A tryptophan set among hydrophobic side chains on the β-strands of the target, protein ApaG, was the most distinctive residue of the site studied here. The binder was an 84-residue minibinder.

Target sequence: MINAPRVCVQIQSFYVESQSEPDEERFVFAYTVTVRNLGRHEVQLLGRYWLITNGNGRQTEVQGEGVVGEQPIIEPGGEFQYTSGAVMETPLGTMEGHYHMVDHQSKAFQVPIPVFRLAIPSLIH

Starting binder sequence: EEEPKLNLGGGNPEVLKKAFEVLKKAYPKYMGKEEFEKAKKEFLKYYKNAENSPEAREAAKYVLISLYLGILFRLNKGGKDFAR

Co-folded model of the target and the binder:
């Protein structure tokens, strides 16, 4: 029996052609994140860290407070879902990282964001 | 100043319409009228069949996500915040 936070992260991503300009090496992807609180107490999402790797191997780090302008409190058994985007300079790349959170006792913890691929449809077999 | 919040729910037509209205109010700070009208025309093309076609609902949703990302990218002046 554990009282420690249990949070899982699920990602769905897709290419956004209408916002992309391949001739300008601009490839826009959307990703929808679902953060589920599987624990017994509320948690609060405070910030994010992303490591983005382009198809040429170039990496960019992004970190900041909140997600999409929010620091949501996620109730036990609840979830928070949001959609955001990434601009890649290549048609293939990956994203990974973690969220910074606090539990109901204000103790900080991190939740890993599993690596996921960003690829234009023609590169998906 | 305030970041528009996109709620697509399960993609039902009422939620899609409300999301569109949120983006309609937000766009003037971030994009020109011509760009928005193009997206609006495409949204309405799919939205008119959204009650009867899951494919139309999904297409309308994707138009809204594209609009939203266009706003978010421009909200981050200078384009330095790659991911939110």
């Amino acid at each position: 029996m554990i009282n420690a936070p249990r949070v899982c992260v699920q990602i769905q991503s897709f290419y956004v052609e209408s916002q992309s300009e391949p001739d300008e090496e601009r490839f826009v992807f959307a990703y929808t994140v679902t953060v589920r609180n599987l624990g017994r107490h509320e948690v609060q999402l405070l910030g994010r860290y992303w490591l983005i790797t382009n198809g040429n191997g170039r990496q960019t780090e992004v970190q900041g407070e909140g997600v999409v302008g929010e620091q949501p409190i996620i109730e036990p058994g609840g979830e928070f879902q949001y959609t955001s985007g990434a601009v890649m300079e290549t048609p293939l790349g990956t994203m990974e990282g973690h969220y910074h959170m606090v539990d109901h006792q204000s103790k900080a913890f991190q939740v890993p964001i599993p690596v996921f691929r960003l690829a234009i449809p023609s590169l998906i077999h | 100043e305030e970041e528009p919040k996109l709620n697509l729910g399960g993609g039902n037509p009422e939620v899609l319409k409300k999301a569109f209205e949120v983006l309609k109010k937000a766009y003037p700070k971030y994009m020109g009228k011509e760009e928005f009208e193009k997206a609006k025309k495409e949204f309405l093309k799919y939205y008119k069949n959204a009650e009867n076609s899951p494919e139309a609902r999904e297409a309308a949703k994707y138009v809204l996500i594209s609009l939203y990302l266009g706003i978010l990218f421009r909200l981050n002046k200078g384009g330095k915040d790659f991911a939110r």

All structures were predicted, and every effect on binding was a computational judgment of the modelled interface, not a measurement. Each step mutated the best binder so far, termed the template, and was compared with it. Mutations were carried forward only where stated.

Step 1 introduced p.Asp81Thr in the binder's C-terminal loop, where the aspartate formed a salt bridge with target Arg48. Predicted binding was essentially unchanged. Threonine found no stable partner, suggesting that the salt bridge had contributed little.

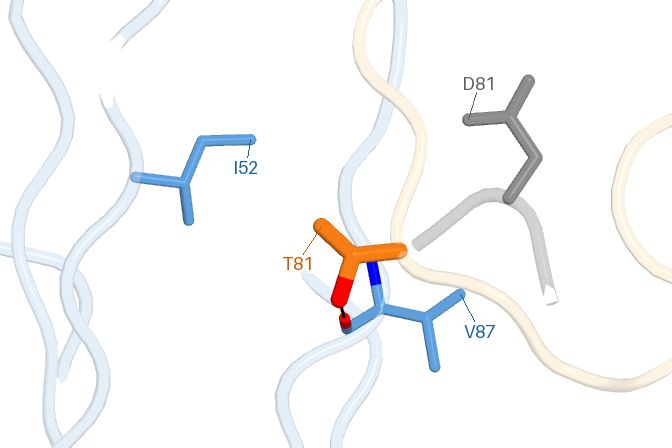
The p.Asp81Thr site near target Ile52 and Val87, with the previous binder overlaid on the new pose (old side chain gray, new orange, target residues blue). Only one of the repeated predictions is pictured each time, with dashes for its possible hydrogen bonds; the text follows the consensus of the predictions, so the two can differ.

Step 2 combined p.Tyr62Arg and p.Ser66Thr in helix 3. The tyrosine lay against target Phe14, while the serine hydrogen-bonded to target Ser18 and made a backbone hydrogen bond with target Gln19. Computed binding went up, and this variant became the template. Arg62 kept the Phe14 contact, and Thr66 met target Val16, plausibly through its added methyl group. Neither mutation could be credited alone.

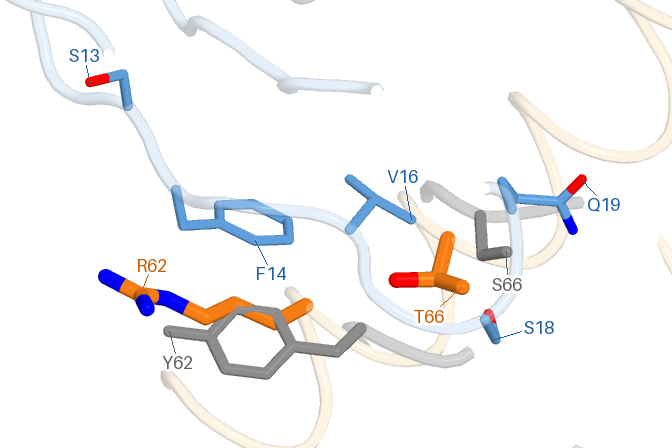
Mutations p.Tyr62Arg and p.Ser66Thr with target Phe14, Val16, Ser18 and Gln19.

In step 3, p.Asp81Met replaced an aspartate that now only grazed target Arg48. The variant was level with the template by the score. Methionine just reached target Ala86 and Val87, apparently burying too little surface to matter.

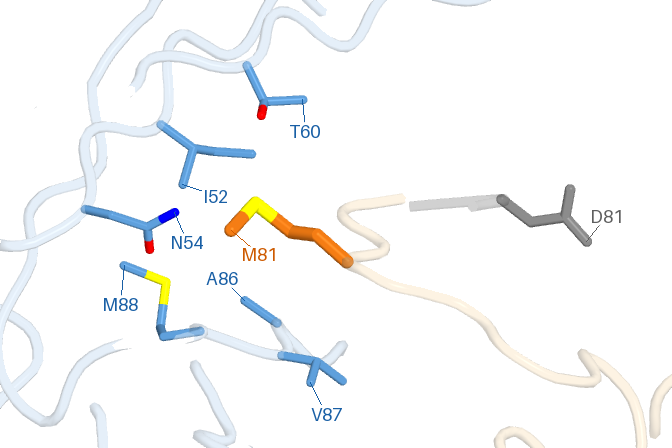
Mutation p.Asp81Met near target Ala86 and Val87, with the previous binder overlaid on the new pose.

Step 4 tested p.Leu69Ser in helix 3, where the leucine rested on target Ala30 and Gly85. Predicted binding was sharply reduced, and the binder could no longer be placed reliably. Such small target residues probably left room for a sizeable nonpolar side chain, which a short, polar serine could not fill.

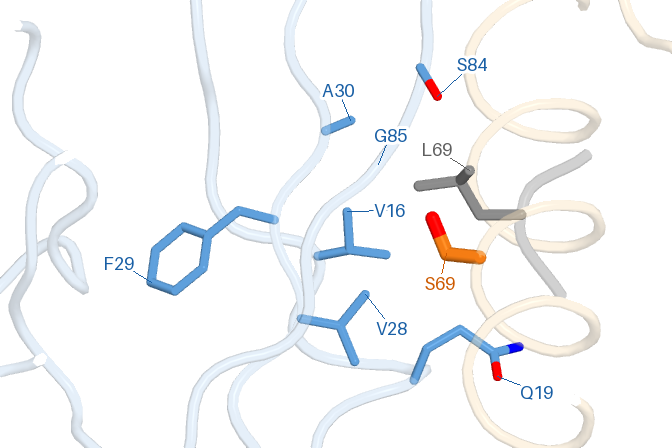
Mutation p.Leu69Ser facing target Ala30, Ser84 and Gly85.

Step 5, p.Phe73Ile, altered a helix 3 residue that contacted target Gln19, Val28 and Val87. Computed binding held steady. Isoleucine retained the first two contacts, so the aromatic ring seemed dispensable.

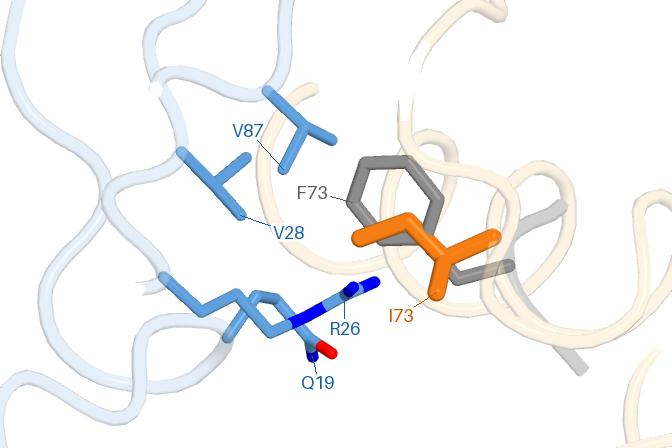
Mutation p.Phe73Ile among target Gln19, Arg26, Val28 and Val87.

In step 6, p.Phe82Ala removed a ring in the C-terminal loop that lay over target Gly85. The mutation was expected neither to help nor to hurt. Ala82 formed a backbone-to-backbone hydrogen bond with target Val87, and binder Phe73 took over the Gly85 contact, which may have compensated.

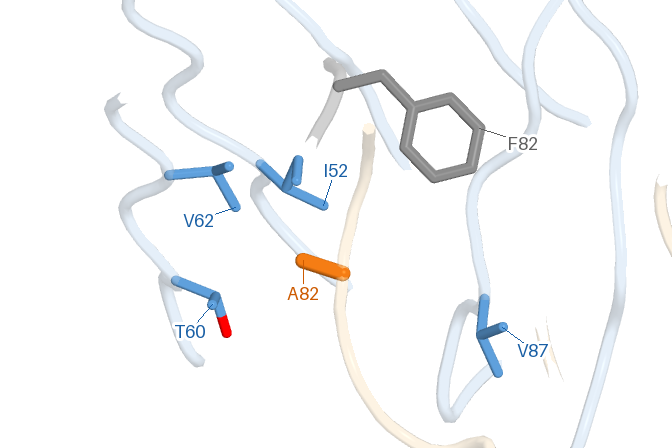
Mutation p.Phe82Ala near target Ile52, Val62 and Val87, with the previous binder overlaid on the new pose.

Step 7 applied p.Arg62Leu to the helix 3 arginine beside target Phe14. The variant was expected to be a weaker binder. Leucine still touched Phe14, but the pose shifted: binder Phe82 left target Gly85, and binder Asp81 reached target Asn54. The longer, charged arginine may have favored the earlier orientation.

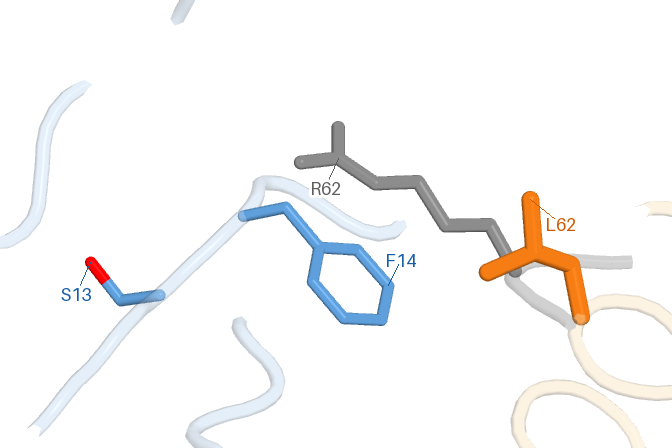
Mutation p.Arg62Leu beside target Ser13 and Phe14.

Step 8 made p.Ala83Pro in the C-terminal loop, where the alanine touched target Trp50. Predicted binding was improved, and the mutation was kept. Proline nestled among target Tyr31, Trp50, Ile52, Val62 and Met95, with a backbone hydrogen bond to target Arg48. Its ring likely filled this hydrophobic patch more fully while stiffening the loop.

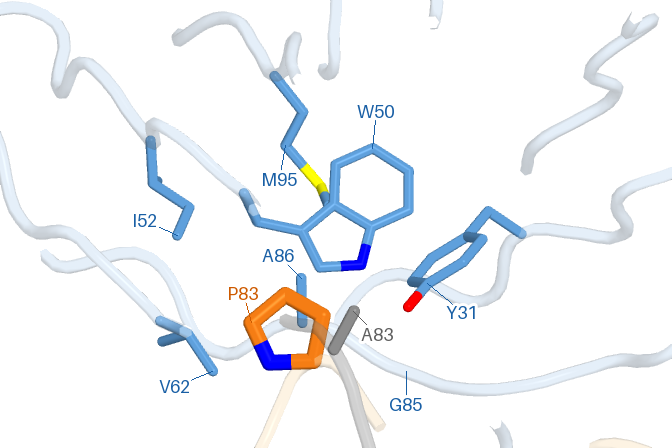
Mutation p.Ala83Pro among target Tyr31, Trp50, Ile52, Val62 and Met95.

Step 9, p.Arg84Met, changed the binder's terminal residue, which lay against target Val68 and made backbone hydrogen bonds with it and with target Ser84. Computed binding went down. Methionine moved onto target Tyr31, Ile52, Val62 and Ala86, taking the Tyr31 contact and the Arg48 hydrogen bond from binder Pro83. The two hydrophobic neighbors appeared to compete for one patch.

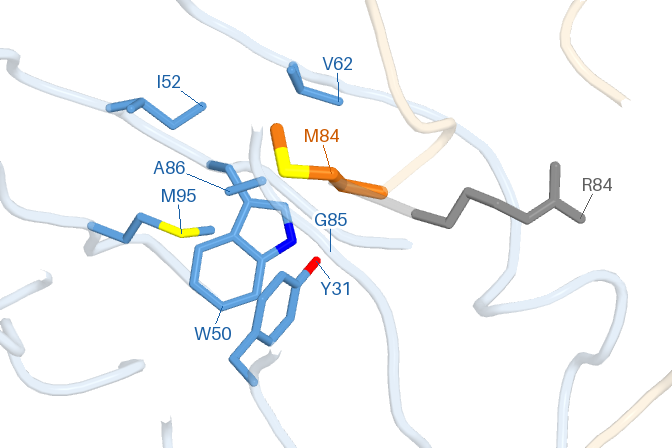
Mutation p.Arg84Met with target Tyr31, Ile52, Val62 and Ala86.

In step 10, p.Tyr68Val replaced a helix 3 tyrosine in light contact with target Val68 and Thr83. The variant was far inferior by the score. Valine made no lasting target contact, binder Leu69 lost target Ser84, and binder Leu6 and Asn7 joined the interface. The tyrosine's slight contacts hardly explained so large an effect. It may have supported the binder's fold, and valine is also a poor helix former.

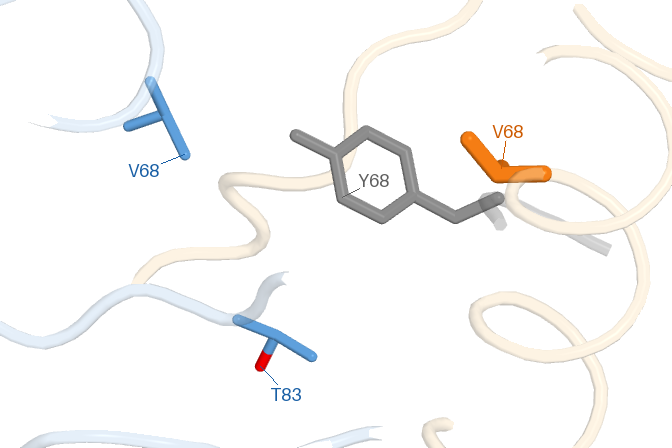
Binder mutation p.Tyr68Val opposite target Val68 and Thr83.

Step 11 placed p.Glu3Pro in the N-terminal loop, where the glutamate skimmed target Val68 and Gly69. The mutation was expected to help and entered the template. Proline settled against Val68, while binder Thr66 and Phe73 gained contacts with target Gln19. A rigid, nonpolar ring probably suited the valine better than a carboxylate did.

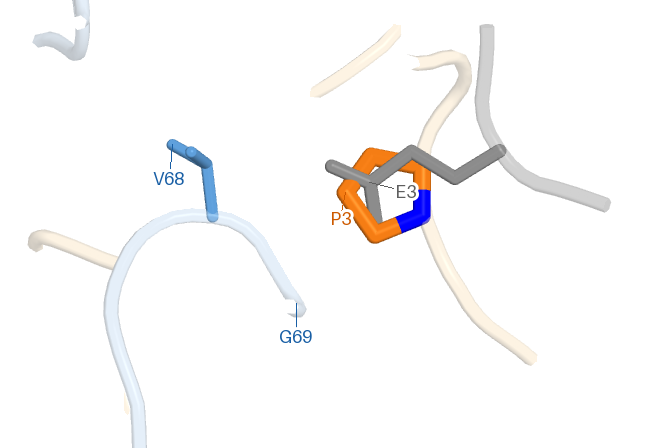
Mutation p.Glu3Pro next to target Val68 and Gly69.

Step 12 paired p.Gly9Gln, at a loop position that scarcely reached target Gln81, with p.Phe73Leu, which removed the ring touching target Gln19, Val28 and Val87. The pair was superior by the score and was carried forward. Gln9 lay along target Glu79 and Gln81 and hydrogen-bonded to the former, whereas Leu73 kept only Gln19. The added polar contact was a plausible cause, but the mutations were not tested separately.

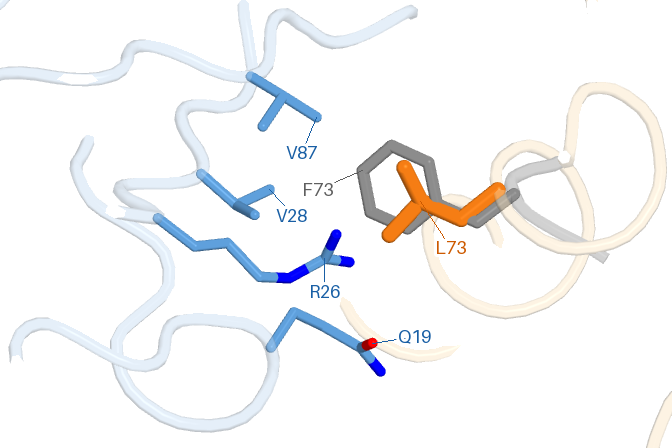
Mutation p.Phe73Leu with target Gln19, Arg26, Val28 and Val87.

Step 13, p.Gln9Lys, exchanged the glutamine contacting target Glu79 and Gln81. Predicted binding stayed about the same. Lysine leaned on Glu79 without a salt bridge and made a backbone hydrogen bond with Gln81, suggesting that either long polar side chain could serve.

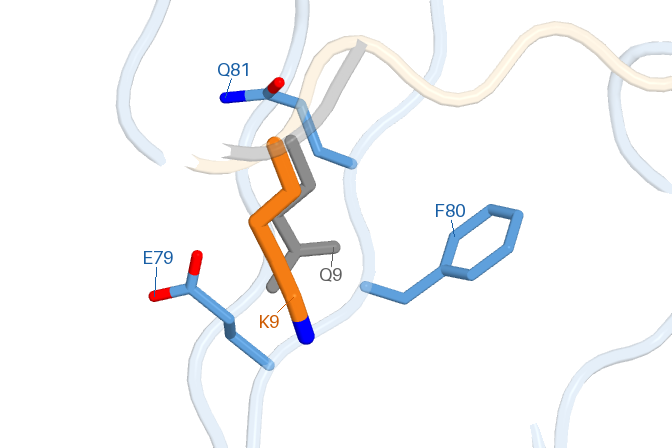
Mutation p.Gln9Lys alongside target Glu79, Phe80 and Gln81.

In step 14, p.Gly70Leu added a side chain where helix 3 brushed target Gln19. Computed binding hardly moved. Leu70 engaged Gln19 as binder Leu73 lost it, so one contact seemingly just replaced another.

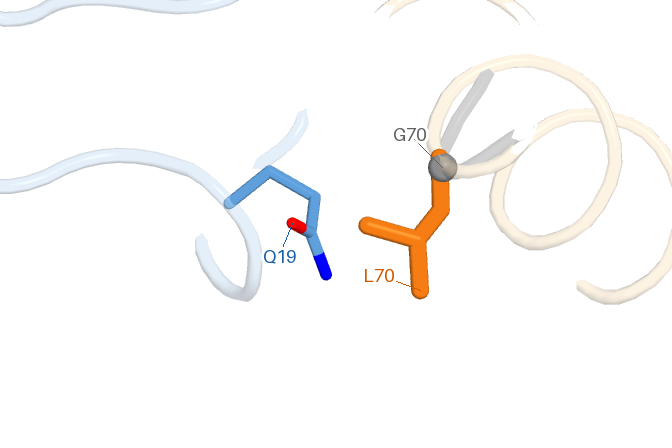
Mutation p.Gly70Leu beside target Gln19.

Step 15 returned to the arginine against target Phe14 with p.Arg62Phe. This mutation was expected to hurt. Phenylalanine preserved the Phe14 contact, leaving the result unexplained by contacts. Together with the leucine variant, it suggested that hydrophobicity could not replace arginine's length or charge.

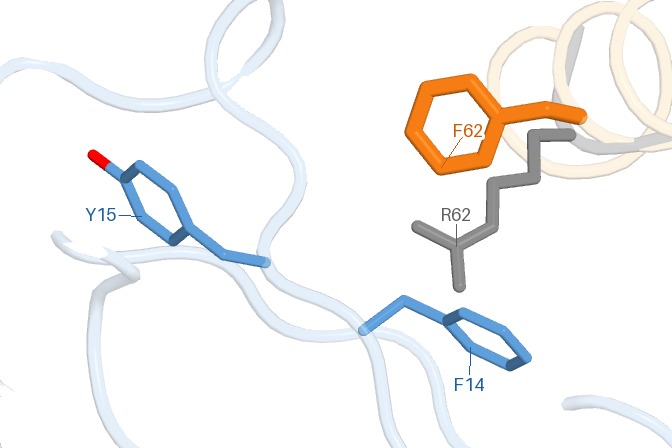
Mutation p.Arg62Phe near target Phe14 and Tyr15.

Step 16 joined p.Gln9Lys, at the contact with target Glu79 and Gln81, to p.Pro83Tyr, at the patch around target Trp50. Predicted binding was reduced. Lys9 made only glancing contacts, and binder Pro3 lost target Val68. Tyr83 gained a hydrogen bond to the backbone of target Val87 but lost target Tyr31 and Trp50. Because p.Gln9Lys alone had been neutral, a poorer fit of the bulky tyrosine was the likelier cause.

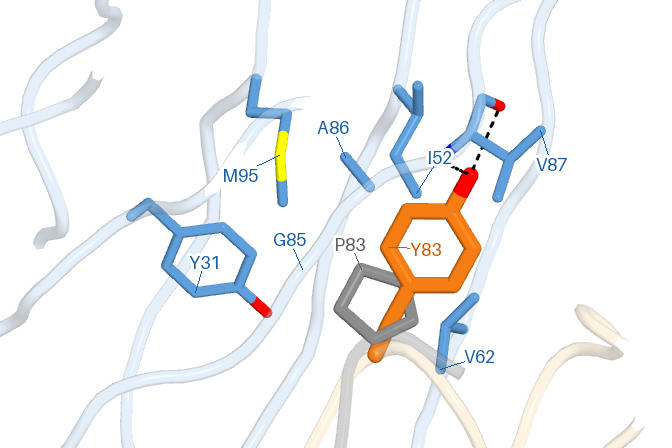
Mutation p.Pro83Tyr among target Tyr31, Ile52, Val62, Val87 and Met95.

Step 17 introduced p.Leu69Ile, where the leucine covered target Ala30, Ser84 and Gly85. Computed binding went up, and the mutation was retained. Isoleucine kept Ala30 and Ser84 without adding a partner, so the contacts offered no clear explanation. Its branched shape may have fitted the strand surface better while preserving the nonpolar bulk that serine lacked.

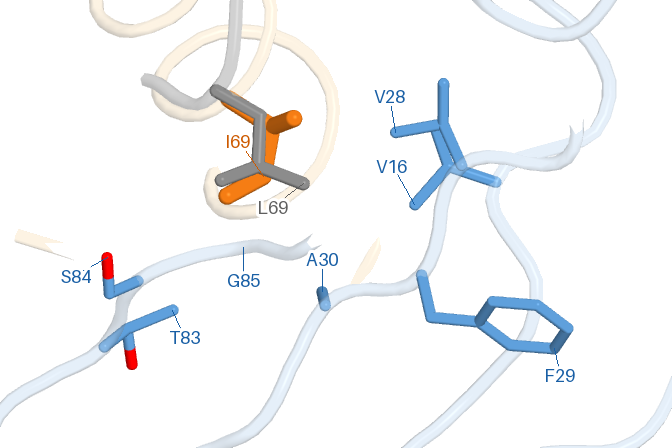
Mutation p.Leu69Ile facing target Ala30, Ser84 and Gly85.

The step 17 variant was the best overall. It carried p.Glu3Pro, p.Gly9Gln, p.Tyr62Arg, p.Ser66Thr, p.Leu69Ile, p.Phe73Leu and p.Ala83Pro, had a confidently modelled interface, and was expected to be a much stronger binder than the starting design.

Final binder sequence: EEPPKLNLQGGNPEVLKKAFEVLKKAYPKYMGKEEFEKAKKEFLKYYKNAENSPEAREAAKRVLITLYIGILLRLNKGGKDFPR

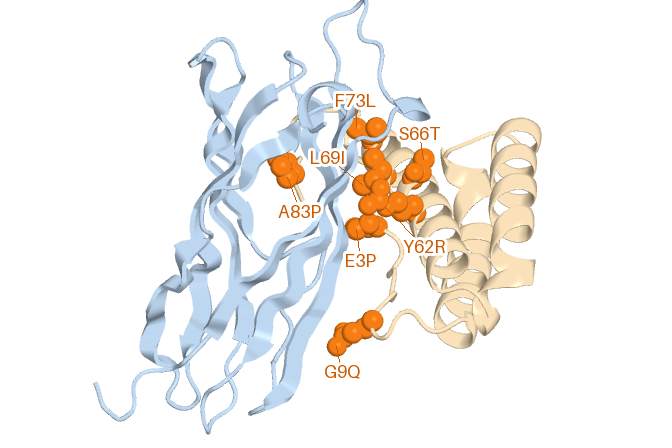
The final complex, with ApaG pale blue, the binder pale orange and side chains differing from the start shown as orange spheres.

Overall, the predictions favored a helix laid across the ApaG strands, supported by loops at both ends of the binder. In the helix, they favored a branched aliphatic residue at position 69, preferably isoleucine, over target Ala30 and Ser84, and retention of tyrosine at 68. Arginine at 62 was preferred against target Phe14, accompanied by binder Ile65 on the same ring and binder Thr66 on target Val16. In the C-terminal loop, they favored proline at 83 in the patch around target Trp50, followed by an arginine whose backbone paired with target Val68. Near the N-terminus, proline at 3 suited that same valine, and a long polar residue at 9 possibly helped beside target Glu79. Binder positions 70, 73, 81 and 82 tolerated the substitutions tried. The predictions most strongly disfavored serine at 69 and valine at 68, and also argued against leucine or phenylalanine at 62, methionine at 84 and, probably, a bulky aromatic residue at 83.